Reading a nanobody interface on a STAS domain

The binder covers a mostly helical surface, along with a short stretch near the N terminus, on its target, a STAS domain-containing protein from Bacillales. It is a 121-residue nanobody that reaches this surface with its three CDR loops and some framework. Nothing here is measured in a lab: every structure and every outcome is a computer prediction.

Target sequence: MGSFNFNVNSEEKIFDVKVEGSFSEGDAVSFINQYNKHTASFNPTEYIIDLDCTDLKVSDNDVLPMLEQCYKMYKESGFSKVIFKIKQNTILKMQLGRIARSTGLSNYEIIEV

Starting binder: QVQLQESGGGLVQPGGSLRLSCAASGFTFSNFLMSWVRQAPGEGREWVSFIFSNGSLTYYADSVKGRFTIARDNVKNTLYLLMDSLKSDDTAVYYCAKNGDDENNPDVFYWGQGTQVTVSS

Here is the predicted structure of the unmutated complex.
Amino acid sequence: MGSFNFNVNSEEKIFDVKVEGSFSEGDAVSFINQYNKHTASFNPTEYIIDLDCTDLKVSDNDVLPMLEQCYKMYKESGFSKVIFKIKQNTILKMQLGRIARSTGLSNYEIIEV
Amino acid sequence: QVQLQESGGGLVQPGGSLRLSCAASGFTFSNFLMSWVRQAPGEGREWVSFIFSNGSLTYYADSVKGRFTIARDNVKNTLYLLMDSLKSDDTAVYYCAKNGDDENNPDVFYWGQGTQVTVSS
């Protein structure tokens, strides 16, 4: 089961997002709904979004299209930078970069921790 | 008192078209992402499509891309699914779905009664 939480750090201008576990399609839709709620409370163009994916299990190809939708969502919000934090995994890093290129998200960084 | 009422289902031959509607009431429709979800006999639920509250982005499952179109009318509080080039695999009950408002239970969904789509030669 996937879970997520959000934190708006207005002092640092960082939108902190933690995602964990295995996301179902319903989990992804719920994430997007709550993302939209939180991003209505500030101007994303002034913020960095910091996505902590270190506990995310990205083993299910069935949710890849919804991951692509999330990238488009980050792009349309207009964050000054999109940061993905993952555990060390060269294959996952390459996959995330490919999705960023295919969706046109250009201002991103993938950090292995 | 969230109410979602689907309509427009029916029996259609392969290659045919249908237009599903979902009338929504009891909440501010324009504030929510809305989804179409289907369930074939003996199967789990499959997210077919969703559309952002303002219509800016849409999602389609790979199985329906290029054949189905989701739309919403925020004045009439109505969600639509235009289905073209229907296949036997599209046979299912189609549900309109809305997320709950409770951040502590983000996986709660409200569902309509569903409308049956049957694609049969």

Numbering runs sequentially along each chain, without an antibody scheme. Each design is compared with the working design, meaning the best one so far.

Q: Would L33V likely compromise the binder's hold on the target?

A: Unlikely; the hold is predicted to tighten, and this becomes the working design. In CDR1, Leu33 rests against target Ile32 alone. Val33 also meets target Val29 and Asn33, with a backbone hydrogen bond to the latter. Elsewhere, binder Ser56 and Tyr59 gain hydrogen bonds while Trp47 loses one. The shorter side chain may let the helix sit closer.

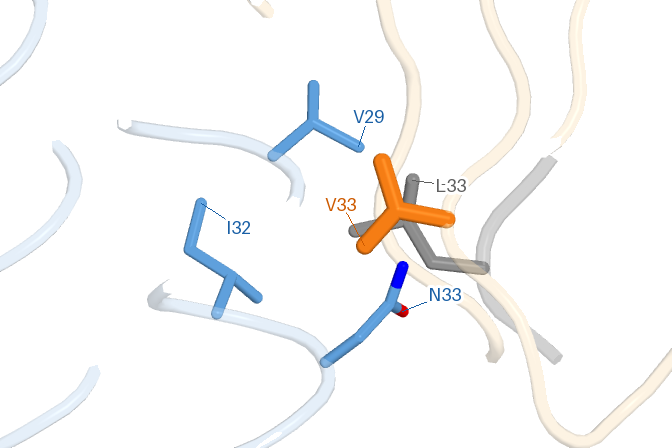
L33V is shown with the old side chain in gray, the new one in orange, and target Val29, Ile32 and Asn33 in blue. Dashes in these pictures mark polar contacts in a single prediction; the text counts only contacts that most of the models share.

Q: Does N99P compromise binding relative to the working design?

A: No, it is a predicted improvement and is carried forward. In CDR3, Asn99 hydrogen-bonds to target Ser30. Pro99 gives that up to lie against target Val29 and Asn33, and binder Asp101 gains a backbone hydrogen bond to target Lys37. Proline's nonpolar ring plausibly suits the valine while steadying the loop.

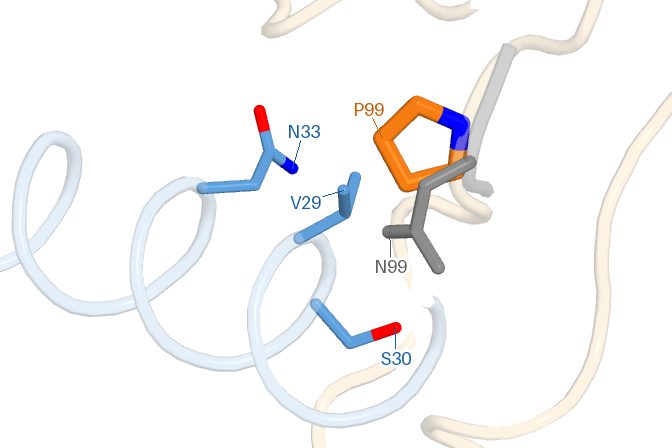
N99P is shown with target Val29, Ser30 and Asn33.

Q: What is the predicted binding consequence of L57Y?

A: Decline. In CDR2, Leu57 touches target Lys72 and Met73. Tyr57 keeps both, reaches Glu76 and hydrogen-bonds to Gln69. However, binder Val33 loses target Val29 and Ile32, and binder Tyr59 loses its bond to target Glu25. Making room for tyrosine seems to disturb the fit elsewhere.

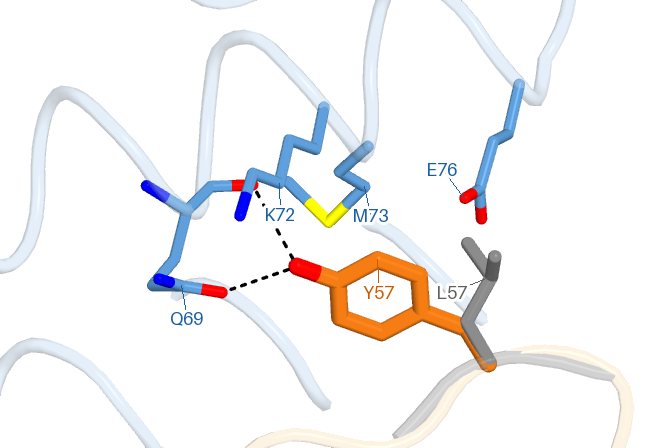
L57Y is shown with target Gln69, Lys72, Met73 and Glu76, the old binder laid onto the new pose.

Q: Would F109M tighten or loosen the grip on the target?

A: Loosen it, by prediction. Phe109 in CDR3 covers target Gly26 and Val29, whereas Met109 reaches only Gly26. Binder Val33 also loses Val29, though Trp47 picks it up. Glycine leaves the helix backbone exposed, and a flat ring probably covers that patch better than a flexible chain.

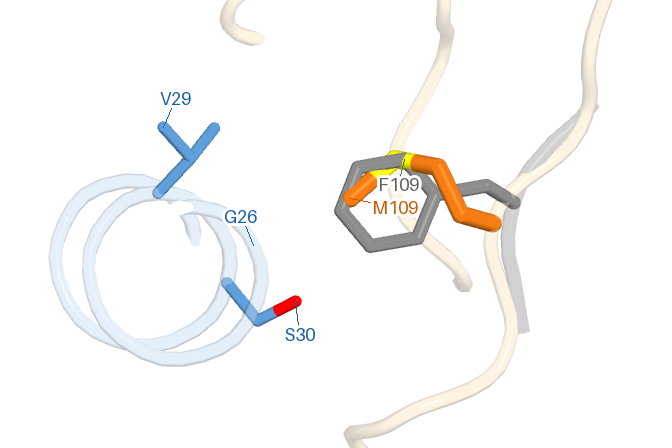
F109M is shown with target Gly26, Val29 and Ser30.

Q: Does L57E+F109Y leave the nanobody binding better or worse than the working design?

A: Worse, as modelled. Binder Glu57 forms a salt bridge with target Lys72, but loses Met73 and sits near the like charge of Glu76. Binder Tyr109 keeps the ring's contacts and adds hydrogen bonds to target Ser30 and the Gly26 backbone. The new polar contacts may not repay the cost of shedding water, but neither swap can be blamed alone.

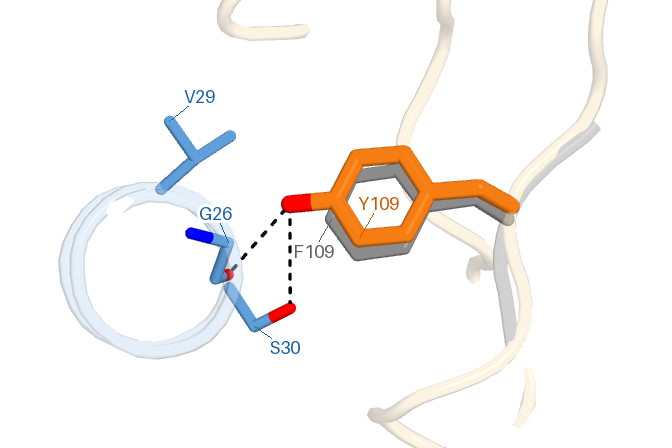
F109Y is shown with target Gly26, Val29 and Ser30.

Q: Which binds more tightly, the V33F variant or the working design?

A: The working design, by a large predicted margin. Binder Val33 nestles among target Val29, Ile32 and Asn33. With Phe33, the binder cannot be placed reliably, so there are no new contacts to read. Since leucine also trails valine here, the space is probably too tight for a ring.

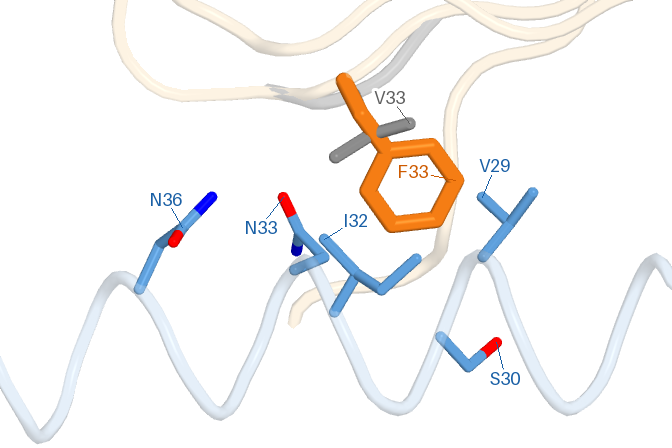
V33F is laid onto the earlier design's pose, beside target Val29, Ile32, Asn33 and Asn36.

Q: Would F52N+L57F likely compromise the binder's hold?

A: Unlikely; a tighter hold is expected, and both CDR2 swaps join the working design. Phe52 lies against target Ile32 and Met73, while Asn52 instead hydrogen-bonds to target Asn36. Phe57 gives up leucine's contact with target Lys72 and covers Ile32, Gln69 and Met73. One ring appears to take over the other's hydrophobic patch, freeing position 52 for a polar role, so the credit belongs to the pair.

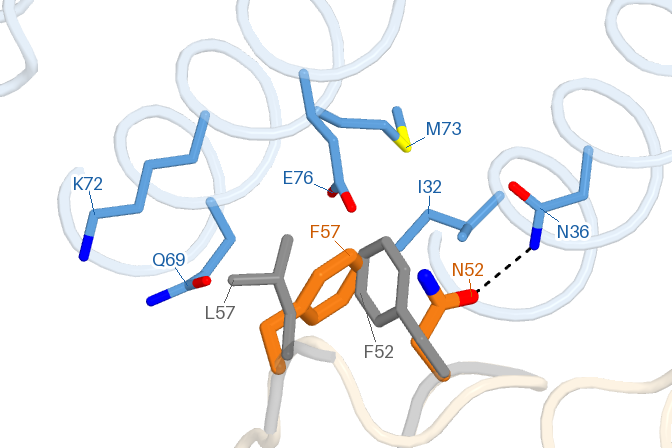
F52N+L57F is shown with target Ile32, Asn36, Gln69 and Met73.

Q: Does F57S+F109E compromise binding relative to the working design?

A: Yes, severely, according to the prediction. The swaps remove the binder rings covering target Ile32, Gln69 and Met73 on one side and Gly26 and Val29 on the other. No trustworthy arrangement of the complex emerges. Small or charged side chains presumably cannot replace that nonpolar cover, though each swap's share is unknown.

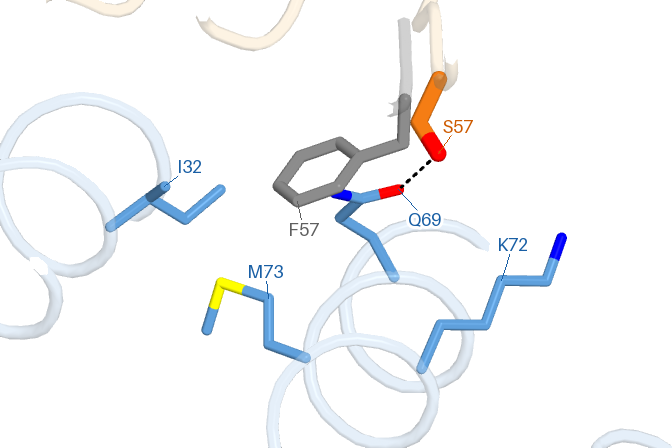
F57S is shown with target Ile32, Gln69, Lys72 and Met73.

Q: What is the predicted binding consequence of D107H?

A: None. Asp107 in CDR3 sits near target Asp27, another negative charge. His107 hydrogen-bonds to that residue and to the target's Gly2 backbone, and touches Met1. Binder Asp101 also gains a salt bridge with target Lys37. These contacts look attractive, but perhaps this edge of the interface contributes little. Asp107 stays.

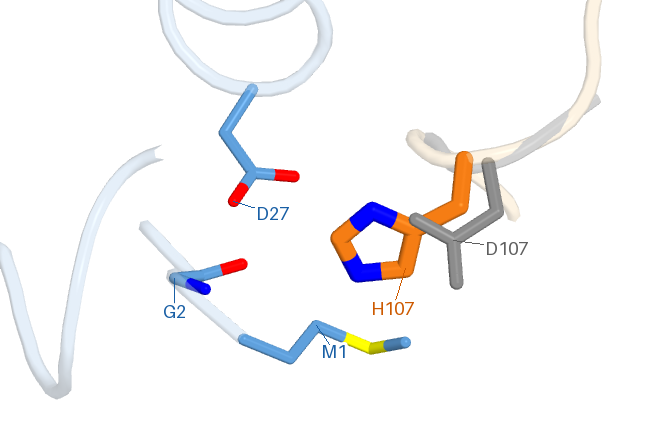
D107H is shown with target Met1, Gly2 and Asp27.

Q: Would P99Q tighten or loosen the grip?

A: It is expected to loosen it. Binder Gln99 hydrogen-bonds to target Ser30 and Asn33 but lacks proline's contact with Val29. Further along CDR3, Asp101 and Glu103 lose contacts with target Gln34, and Glu103 loses its bond to target His38. Both amides tried at position 99 trail proline, suggesting that loop shape and nonpolar fit outweigh local hydrogen bonds.

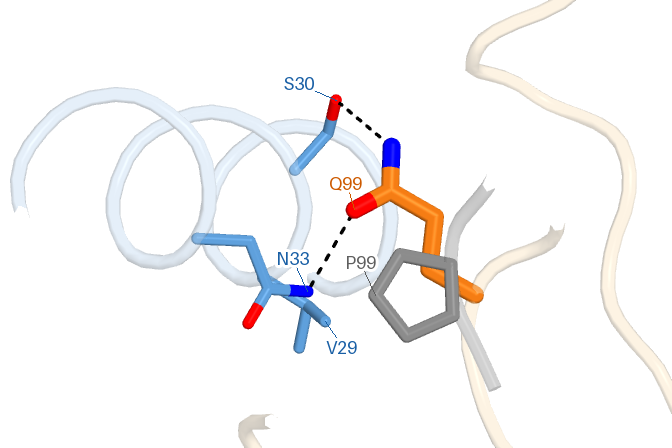
P99Q is shown with target Val29, Ser30 and Asn33.

Q: Does F32Y+F57L leave the nanobody binding better or worse?

A: Neither; predicted binding is about equal, and the working design stands. In CDR1, either ring at position 32 only grazes target Asn33. Binder Leu57 keeps target Gln69 and Met73 and trades Ile32 for Lys72, while neighboring Ser56 and Thr58 gain hydrogen bonds to the target. Leucine seems acceptable alongside Asn52, although the two swaps could be offsetting each other.

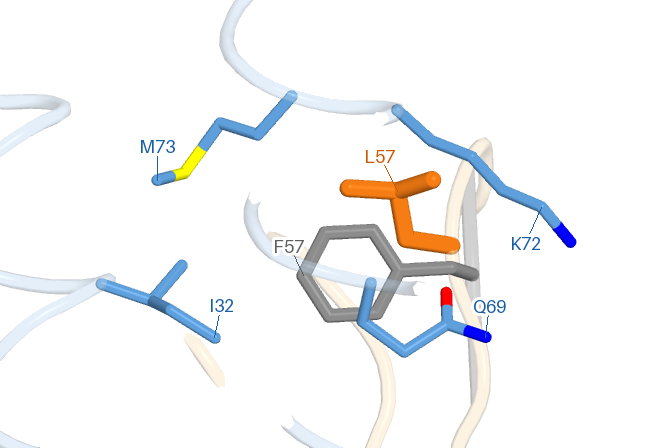
F57L is shown with target Ile32, Gln69, Lys72 and Met73.

Q: Which binds more tightly, the D107Y variant or the working design?

A: Neither; they look equivalent as modelled. Binder Tyr107 removes the like-charge pairing with target Asp27, leans on Ser3 and Phe4, and hydrogen-bonds to the Phe4 backbone. Meanwhile, binder Glu103 slips off target Gln34. As with histidine, new contacts bring no net gain, so the position appears tolerant and Asp107 remains.

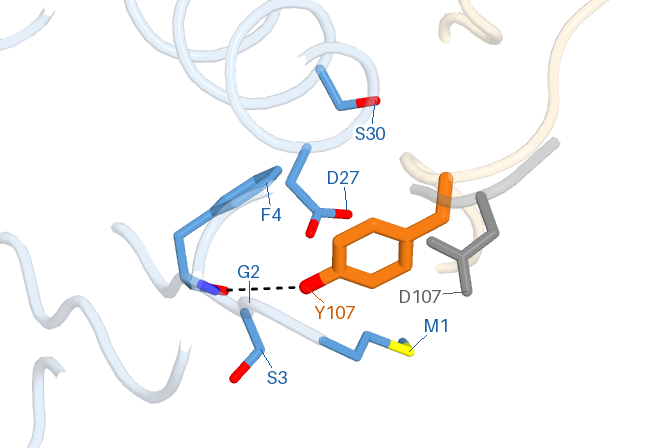
D107Y is shown with target Ser3, Phe4 and Asp27.

Q: Would F32L likely compromise the binder's hold?

A: Yes, a weaker hold is predicted. Binder Phe32 and Leu32 both merely brush target Asn33, so direct contacts do not explain it. In CDR3, Pro99 loses target Val29 and Asp101 loses its backbone bond to target Gln34. An aromatic ring at position 32 may help support that loop.

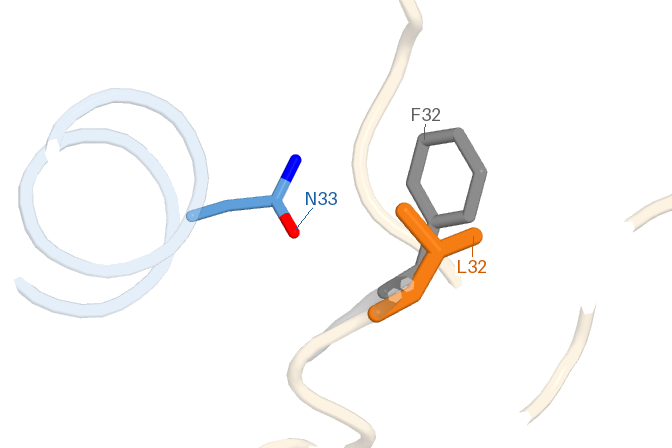
F32L is shown with target Asn33.

Q: Does S53V compromise binding relative to the working design?

A: No, it is computed to match it, and the swap is not kept. Serine and valine at this CDR2 position both make only glancing contact with target Asn36. Exchanging a small polar side chain for a nonpolar one probably matters little with so little surface involved.

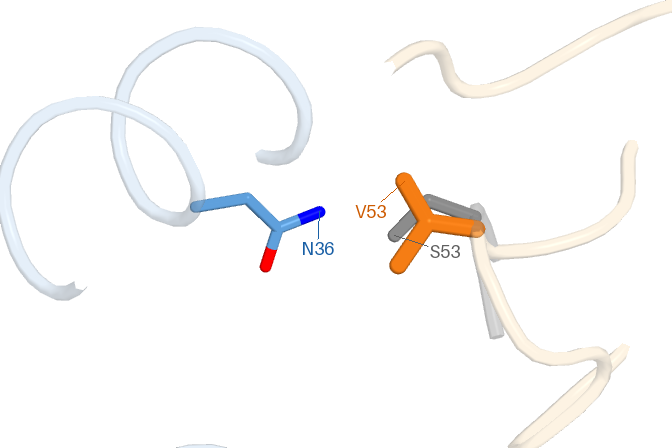
S53V is shown with target Asn36.

Q: What is the predicted binding consequence of N52L?

A: Decline. Binder Leu52 cannot make asparagine's hydrogen bond to target Asn36 and settles against Ile32 and Gln69. Binder Phe57, in turn, loses target Ile32 and Met73. The two hydrophobic side chains appear to compete for one patch, which supports a polar residue at 52 when phenylalanine occupies 57.

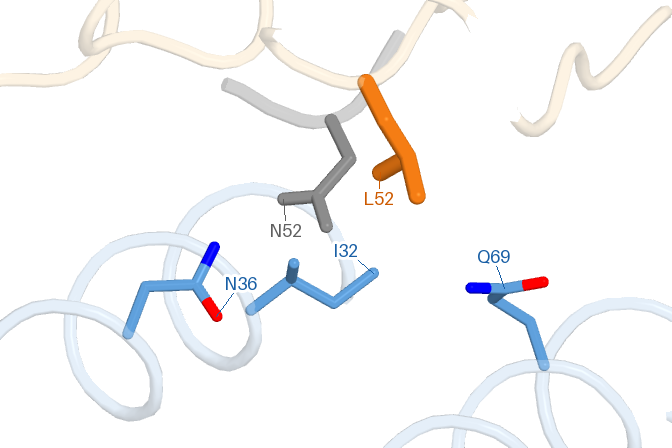
N52L is shown with target Ile32, Asn36 and Gln69.

Q: Would F109S tighten or loosen the grip?

A: Loosen it, in the prediction. Where binder Phe109 spans target Gly26 and Val29, Ser109 makes no lasting contact with the target. Serine is probably too short to reach, and this agrees with the methionine result in favoring a broad ring here.

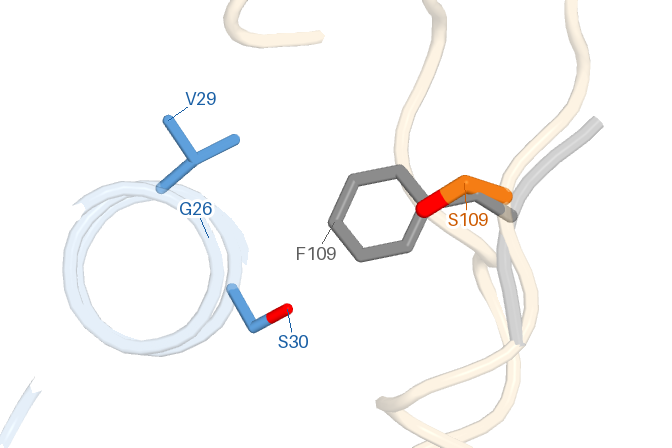
F109S is shown with target Gly26, Val29 and Ser30.

Q: Does S35G leave the nanobody binding better or worse?

A: Neither; computed binding is about the same, so Ser35 stays. This CDR1 serine only skims target Val29, and glycine has no consistent contact at all. There seems to be little at the interface for this swap to remove.

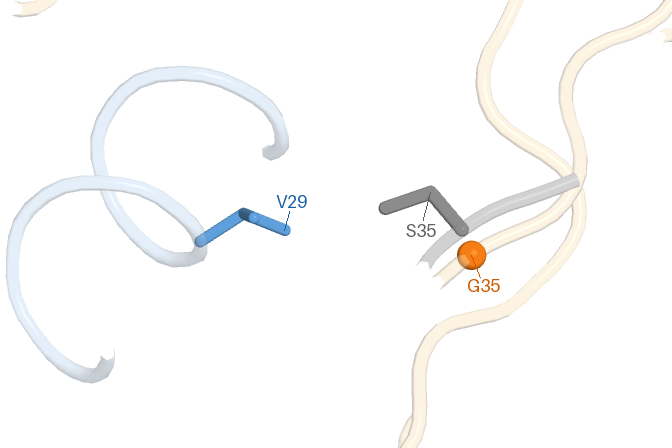
S35G is shown with target Val29.

The best design overall carries L33V+F52N+L57F+N99P. It is predicted to bind far better than the starting binder, with a confidently modelled interface.

Final binder: QVQLQESGGGLVQPGGSLRLSCAASGFTFSNFVMSWVRQAPGEGREWVSFINSNGSFTYYADSVKGRFTIARDNVKNTLYLLMDSLKSDDTAVYYCAKPGDDENNPDVFYWGQGTQVTVSS

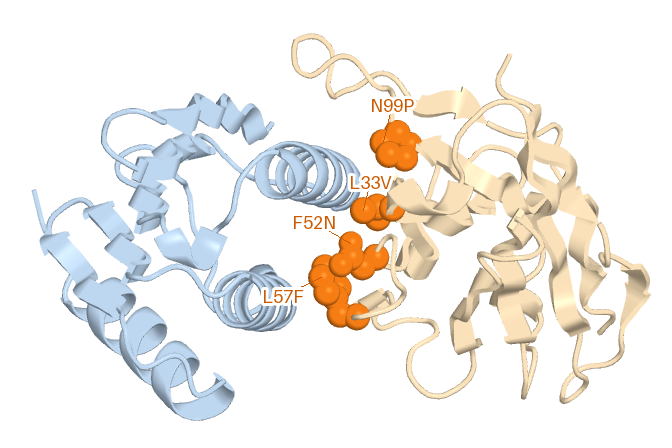
The whole final complex is shown with the target in pale blue, the binder in pale orange, and the side chains changed by L33V+F52N+L57F+N99P as orange spheres.

The predictions favor a close, largely nonpolar fit around target Gly26, Val29, Ile32 and Met73. On the binder, that means a compact valine at 33, proline at 99 and a phenylalanine ring at 109. In CDR2 they favor phenylalanine at 57, or possibly leucine, paired with Asn52 reaching target Asn36. An aromatic residue at binder position 32 also looks worth keeping. Binder Trp47, Phe50, Tyr59, Asp101, Glu103 and Pro106 supply further contacts but are untested, while positions 35, 53 and 107 tolerate the swaps tried.

The predictions argue against bulk at binder position 33, amides at 99, methionine or serine at 109, and leucine at 52 beside Phe57. They also disfavor tyrosine at 57 beside Phe52, and making 57 and 109 more polar together. On this target, they favor an added hydrogen bond only when the surrounding nonpolar fit survives.